Scientist: The target is small ribosomal subunit protein eS6 from Halarchaeum.

Target sequence: MATFNVVVADPVEGTAHAVEVEGQDANRFIGREIGDEVDGGAVGLTGCTLEITGGSDEAGRPMRPGVAGSGLDDVLATGGVGYNPDRDGERRRISVRGREVSDATVQINVKVVETGEQSVAELLGEGEESEDDE

Starting minibinder sequence: HLTREETIEKFAKAYEDFMSKYSKDFHPAYVDLFREELEQFSTPKQIFAFFEVTMGVLFKHFGGSDEDFEKLMKEMSQ

The two are predicted to dock like this:
């Protein structure tokens, strides 16, 4: 049974939230890839649409969009290693997780790309419960 | 006060420092992928919000202390 920590970024409001998902909600992410949309109901954001932007496994190995599947692959990393040009300068072989979410995934990063009738704050219950009050 | 680019580099370094201590499989090249995640946000406020939540998840997952997390967040907000 998969369990994920989903980091939900809302670029419009400039906020972010972590939601732990498991069971049927976690299963909604299995088989999806970076760039895919997922229904926000999986993280309690009914009516919102999310886009998967990244993730990592239990060792912190990141998911890479250019690597197919959900397994580990060795890739040549280019640039960005602290920008120390006086080092060997060679690309390094590193293990990265494929772009597809699986039960090996621990963290999934998503961003809100569309909201429904309720804002993210309303769906998370911040401040008011107005529509359910009687 | 920090520009967007300075913010991204400051946060990428903090990520690298944390992961180097706590993950045996961490490679410095992973910082590039983390930087790419930060670069999807337009403003330092958006970047900070994502960074704070993401590092909170990482601290919890790898067993970092709440005190060290709060100290880090204070440093990053300045």
């Amino acid at each position: 049974m998969a369990t994920f920590n989903v980091v939900v970024a809302d670029p419009v409001e400039g906020t972010a939230h972590a939601v732990e998902v498991e069971g049927q909600d976690a299963n909604r992410f299995i088989g999806r890839e970076i760039g895919d949309e997922v229904d926000g109901g999986a993280v309690g954001l009914t009516g919102c649409t999310l886009e998967i932007t990244g993730g990592s496994d239990e060792a912190g190995r990141p998911m890479r969009p250019g690597v197919a599947g959900s397994g580990l692959d060795d890739v040549l990393a280019t640039g960005g290693v602290g920008y120390n040009p006086d080092r060997d300068g060679e690309r390094r072989r590193i293990s990265v997780r494929g772009r597809e979410v699986s039960d090996a995934t621990v963290q999934i990063n998503v961003k809100v790309v569309e909201t429904g009738e309720q804002s993210v704050a309303e769906l998370l219950g911040e401040g008011e419960e107005s529509e359910d009050d009687e | 006060h920090l520009t967007r680019e300075e913010t991204i580099e400051k946060f990428a370094k903090a990520y690298e420092d944390f992961m180097s201590k706590y993950s045996k499989d961490f490679h410095p090249a992973y910082v590039d992928l983390f930087r790419e995640e930060l670069e999807q946000f337009s403003t330092p406020k958006q970047i900070f919000a994502f960074f704070e939540v993401t590092m909170g998840v990482l601290f919890k997952h790898f067993g970092g202390s709440d005190e060290d997390f709060e100290k880090l967040m204070k440093e990053m907000s300045q």

Every structure and binding outcome discussed here is a computational prediction, not a measurement.

The first trial is V57A in the binder's third helix. What happens?

Colleague: Predicted affinity decreases. Valine rests against target N5 and Q107, which alanine hardly reaches, and binder E37 loses its hydrogen bond to target T53. A methyl group is probably too small to fill this space. The starting design remains the baseline.

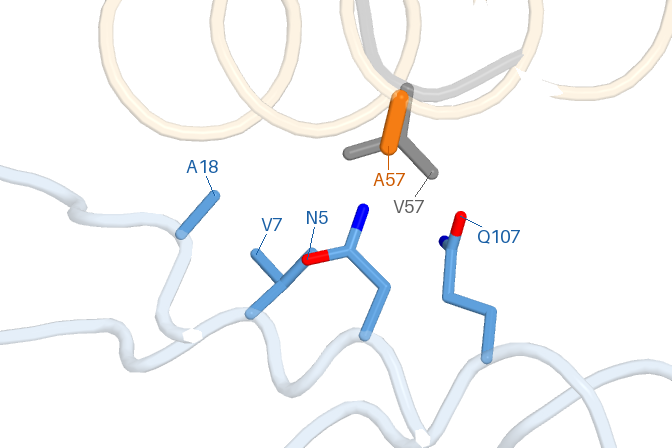
V57A near target N5, V7, A18 and Q107, with the old side chain gray, the new one orange and target residues blue. The close-ups each come from a single predicted structure, whose polar contacts are dashed; some don't hold up in repeat predictions, and the text doesn't count them.

Scientist: What about F62V, farther along that helix?

Colleague: Computed binding is about the same. Phenylalanine lies against target A59, while valine only grazes A59 and G60. Small gains nearby, including a hydrogen bond from binder H61 to target Q107, may compensate. F62 stays.

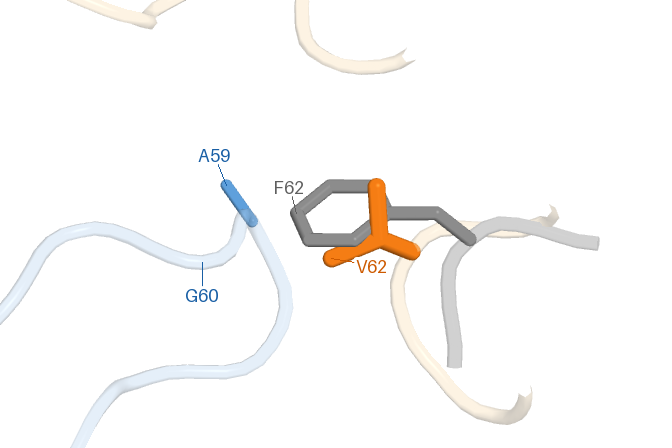
F62V near target A59 and G60, with the old binder laid onto the new pose.

Scientist: And Q46M, also in helix 3?

Colleague: The calculation favors it. Glutamine touches target P11 and hydrogen-bonds to its backbone. Methionine gives up that bond but spreads across target A9, D10, P11, G14 and T15, while binder Q40 gains a hydrogen bond to target K111. A flexible nonpolar chain seems to cover this patch better than an amide. Q46M joins the baseline.

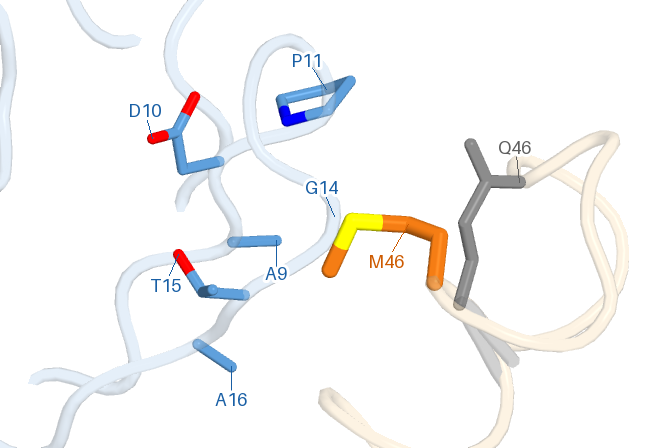
Q46M among target A9, D10, P11, G14, T15 and A16.

Scientist: How does E16I in helix 1 fare?

Colleague: Predicted affinity hardly moves. Glutamate only brushes target G82, and isoleucine has no lasting contact, so there seems little to lose. The baseline keeps E16.

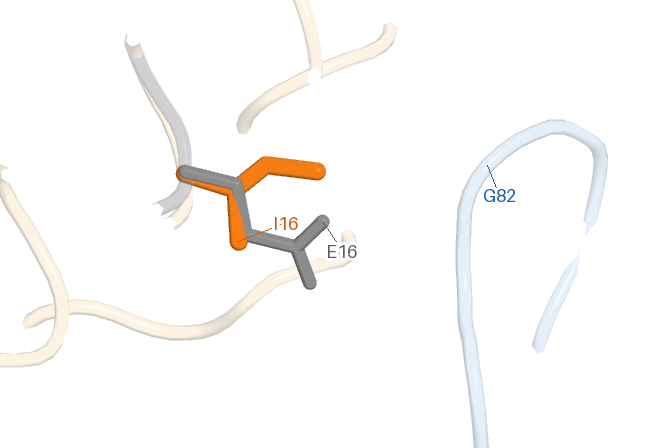
E16I with target G82.

Scientist: And its neighbor, with Y15N?

Colleague: The calculation has no clear preference. Tyrosine's marginal contact with target G60 disappears with the shorter asparagine, apparently at little cost. Y15 stays.

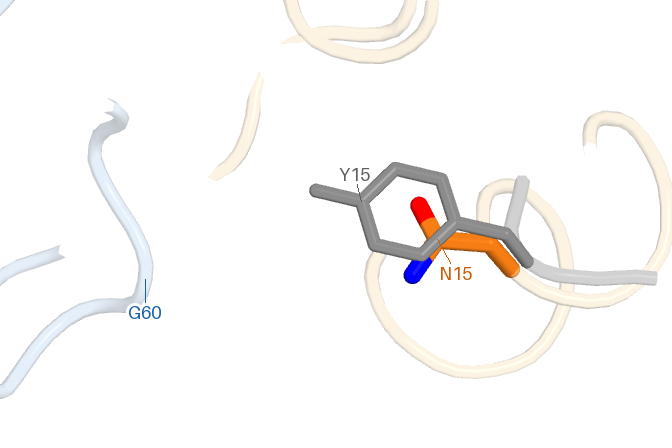
Y15N with target G60.

Scientist: Back in helix 3, what does V53T do?

Colleague: It leaves computed binding roughly unchanged. Threonine is shaped much like valine and meets the same target residues, V7, A16, H17 and A18. It adds a hydrogen bond to the A16 backbone, which may just repay the cost of taking a hydroxyl out of water. The baseline retains valine.

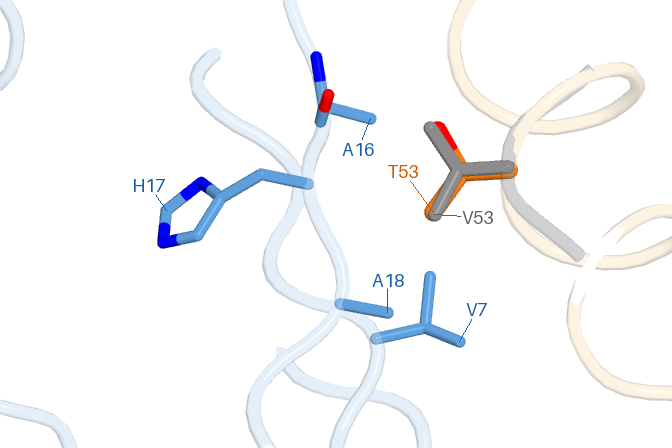
V53T beside target V7, A16, H17 and A18.

Scientist: What about T54R, next door?

Colleague: Predicted affinity increases greatly. Threonine scarcely reaches target V7 and Q107, whereas arginine lies along Q107 and hydrogen-bonds to both it and target S56. Its length and hydrogen-bond donors probably let it bridge these strand residues.

The pose also shifts. Binder E36 gains a salt bridge to target R64, binder Q40 bonds to the target T53 backbone, and binder H27 meets target R92, while binder S23 and D25 release target A59. The baseline now carries Q46M+T54R.

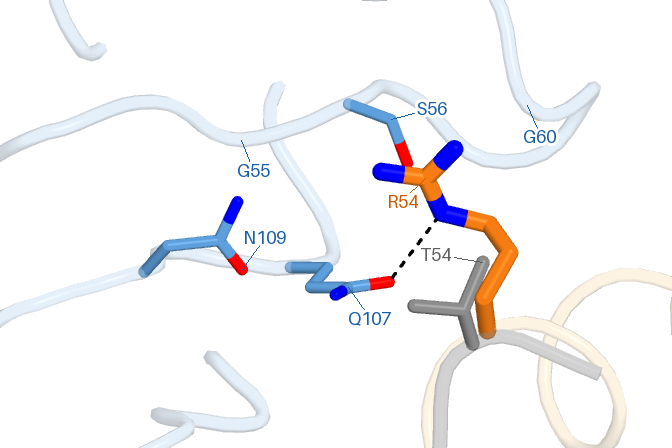
T54R near target G55, S56, G60, Q107 and N109, with the old binder laid onto the new pose.

Scientist: How does F41Y do, in the loop between helices 2 and 3?

Colleague: It is strongly disfavored by the calculation. Both rings touch target A9, but the pose shifts, breaking the salt bridge to target R64 and hydrogen bonds from binder Q40 and T43 to target T53 and G14. The extra hydroxyl may be hard to accommodate without moving the binder. F41 stays.

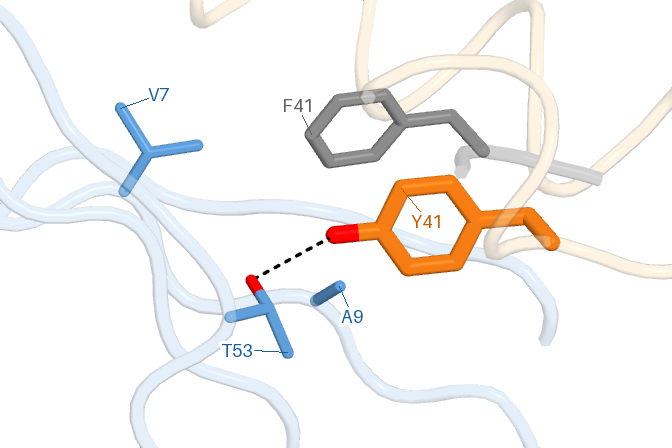
F41Y near target V7, A9 and T53.

Scientist: And L33E in helix 2?

Colleague: Computed binding goes down. Leucine sits against target P62 and R64. Glutamate keeps the P62 contact and forms a salt bridge with R64, but binder E36 loses its own bridge to that arginine. The substitution seems to trade one charge pair for another while sacrificing nonpolar surface, and it is not kept.

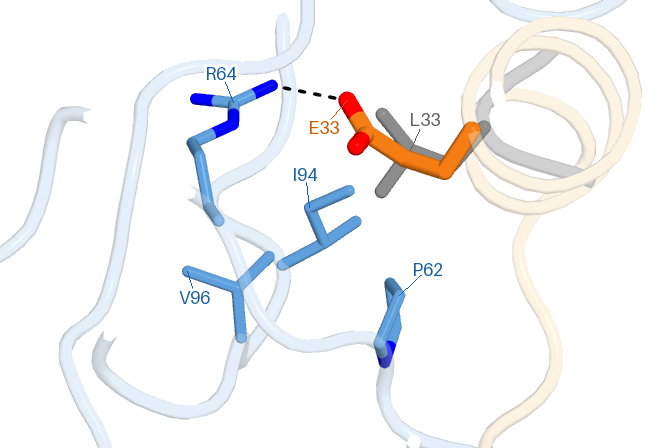
L33E among target P62, R64, I94 and V96.

Scientist: What does F41M give?

Colleague: A large decrease in predicted affinity. Methionine fails to hold phenylalanine's contact with target A9, and binder Q40 loses its hydrogen bonds to target T53. Together with the tyrosine trial, this suggests the site suits a rigid ring without a polar tip. The baseline stands.

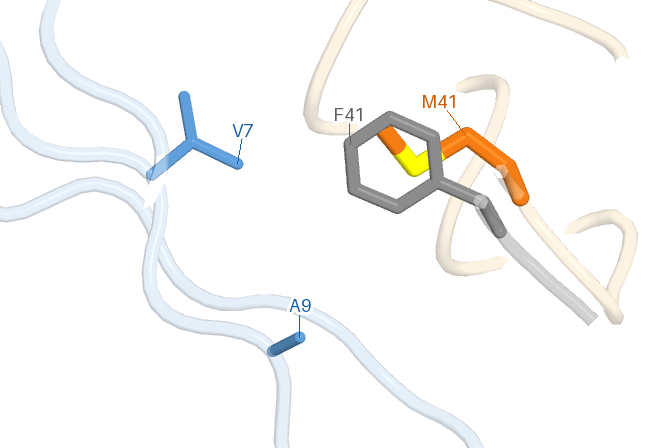
F41M near target V7 and A9.

Scientist: What about Q40I, at the end of helix 2?

Colleague: It is expected to hurt. Glutamine hydrogen-bonds to both the side chain and backbone of target T53. Isoleucine touches target A9, T53 and K111, but its side chain cannot make those bonds, and the added packing apparently does not replace them. Q40 remains.

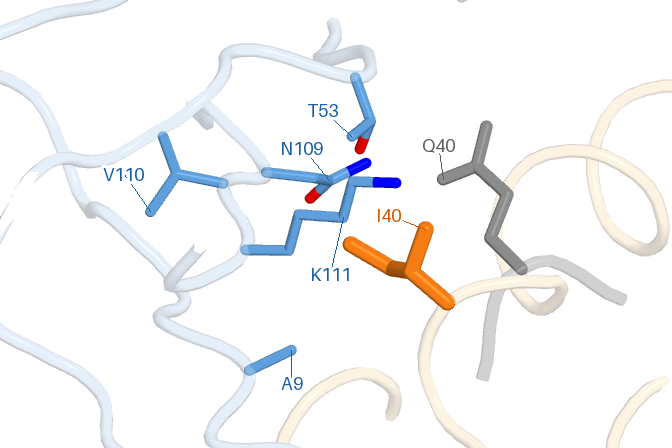
Q40I near target A9, T53, N109, V110 and K111.

Scientist: And E37Q, a turn earlier?

Colleague: Computed binding goes down sharply. Glutamate hydrogen-bonds to target N109, while glutamine bonds to the target G55 backbone instead. Binder Q40 also loses a bond to target T53, and binder R54 loses its packing against target Q107. Replacing a charged acceptor with a neutral amide seems to disturb a connected polar network, so E37 stays.

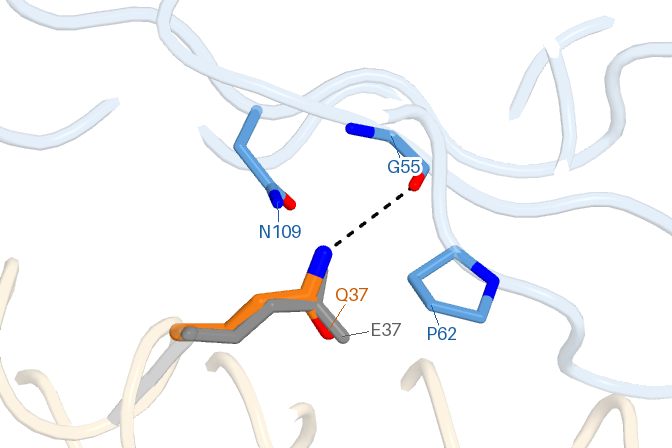
E37Q near target G55, P62 and N109.

Scientist: How about H27F, in the loop before helix 2?

Colleague: It is expected to make little difference. Histidine contacts target R92 and I94. Phenylalanine keeps those and adds target T78, E90 and R91, so the contacts alone don't explain the lack of gain. The baseline keeps histidine.

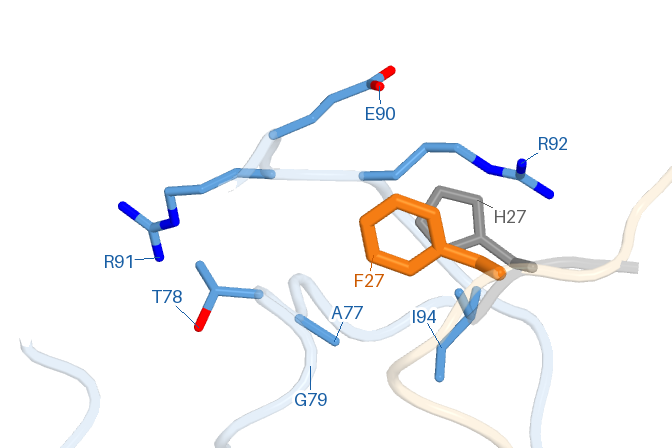
H27F near target T78, E90, R91, R92 and I94.

Scientist: What happens with R54Y?

Colleague: The calculation disfavors it. Tyrosine leans on target N109 and lacks arginine's hydrogen bonds to target S56 and Q107. The pose shifts, returning binder S23 and D25 to target A59 and breaking the salt bridge to target R64. Since threonine and tyrosine both trail arginine, long reach with several donors probably matters more than bulk. R54 stays.

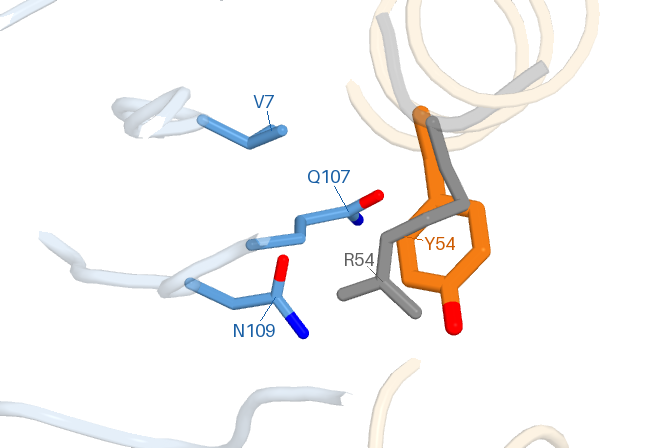
R54Y near target V7, Q107 and N109, with the old binder laid onto the new pose.

Scientist: And P28L, at the start of helix 2?

Colleague: Predicted affinity stays about level. Proline has no persistent target contact. Leucine reaches target G80, but binder H27 loses touch with target R92, perhaps an even exchange. The substitution is not carried forward.

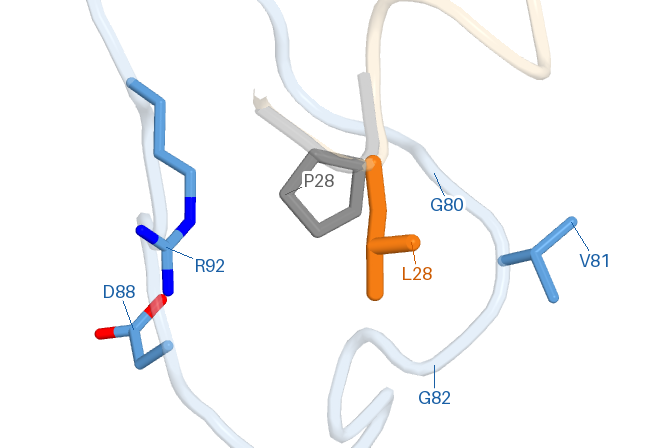
P28L near target G80, V81, G82, D88 and R92.

Scientist: What does E36Y do in that helix?

Colleague: It lowers computed binding. Glutamate's salt bridge to target R64 gives way to a tyrosine contact with target V81, and binder Q40 loses its bond to the target T53 backbone. The charge pair appears more valuable than the new packing. E36 remains.

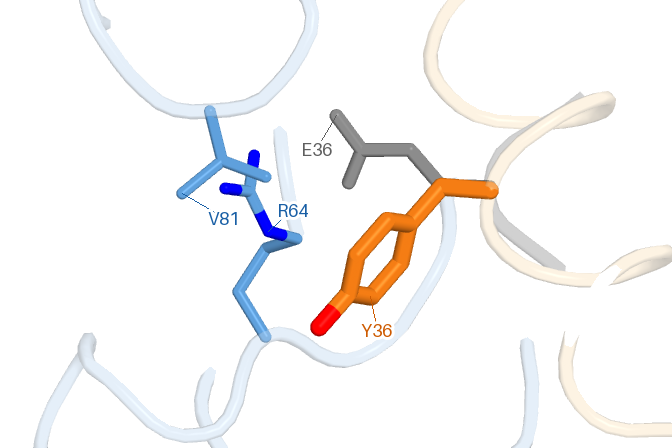
E36Y with target R64 and V81.

Scientist: How does T43Y fare, in the loop before helix 3?

Colleague: Predicted affinity decreases steeply. Threonine touches target G14 and hydrogen-bonds to its backbone. Tyrosine does the same and adds a bond to the target P11 backbone, but the pose shifts. Binder E36 loses target R64, binder M46 loses target A16, and binder Q40 loses its bond to the target T53 backbone. The bulky ring may gain locally by displacing the rest of the binder. T43 stays.

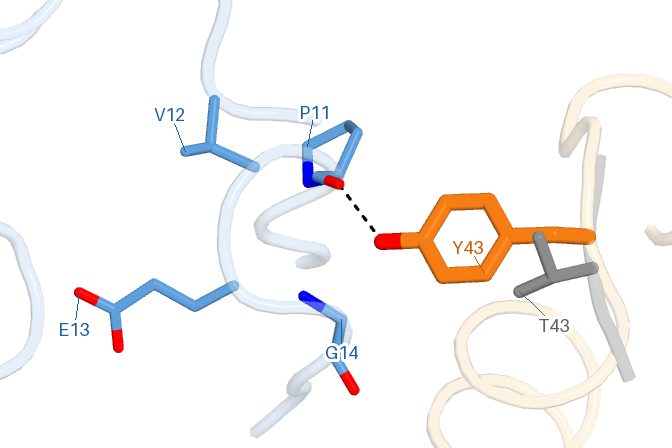
T43Y beside target P11, V12, E13 and G14, with the old binder laid onto the new pose.

Scientist: And H61I in helix 3?

Colleague: It is expected to hurt considerably. Histidine lies against target loop residues E58 and A59, whereas isoleucine meets target V106. The pose moves, and binder T43, M46 and V57 lose packing with target G14, D10 and E58, respectively. A flat polar ring may suit the acidic loop better than a branched hydrocarbon. H61 is retained.

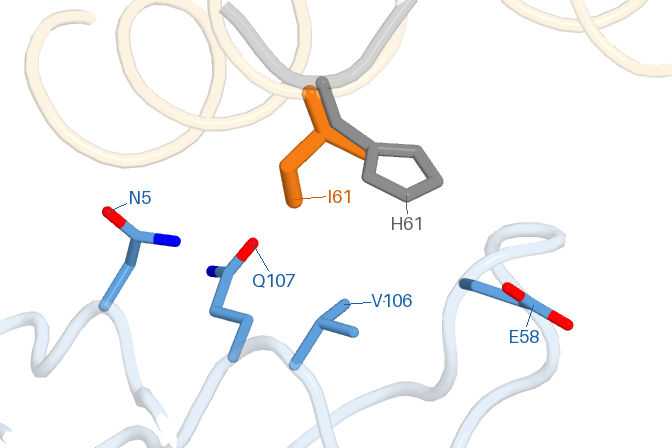
H61I near target N5, E58, V106 and Q107, with the old binder laid onto the new pose.

Scientist: Which design comes out best overall?

Colleague: The one carrying Q46M+T54R. Its computed binding is far above that of the starting design, and its interface is predicted with confidence.

Final sequence: HLTREETIEKFAKAYEDFMSKYSKDFHPAYVDLFREELEQFSTPKMIFAFFEVRMGVLFKHFGGSDEDFEKLMKEMSQ

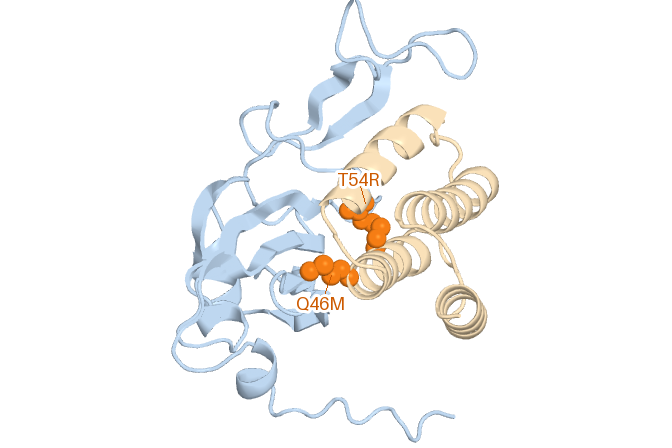
The final complex, with the target pale blue, the binder pale orange and the Q46M+T54R side chains as orange spheres.

Scientist: So what does this target want from a binder?

Colleague: The predictions favor an interface carried by helices 2 and 3 and the loop between them. One part is polar. Binder R54 supplies a long donor to target S56 and Q107, binder E37 an acceptor for target N109, binder Q40 an amide for target T53, and binder E36 a negative charge for target R64.

The other part is fitted packing. The calculation prefers flexible, nonpolar M46 over the target's A9 to A16 stretch, the plain ring of F41 on target A9, and compact T43 at target G14. It also favors nonpolar L33 against target P62 and R64, valine over alanine at binder position 57, and H61 beside target E58 and A59.

The predictions argue against trading the polar contacts for packing, neutralizing binder E37, adding a competing acid at binder position 33, or putting tyrosine at 41 or 43. Binder positions 15, 16, 27, 28, 53 and 62 tolerate the substitutions tried, without a predicted gain. A new local contact has to be weighed against what the rest of the interface loses.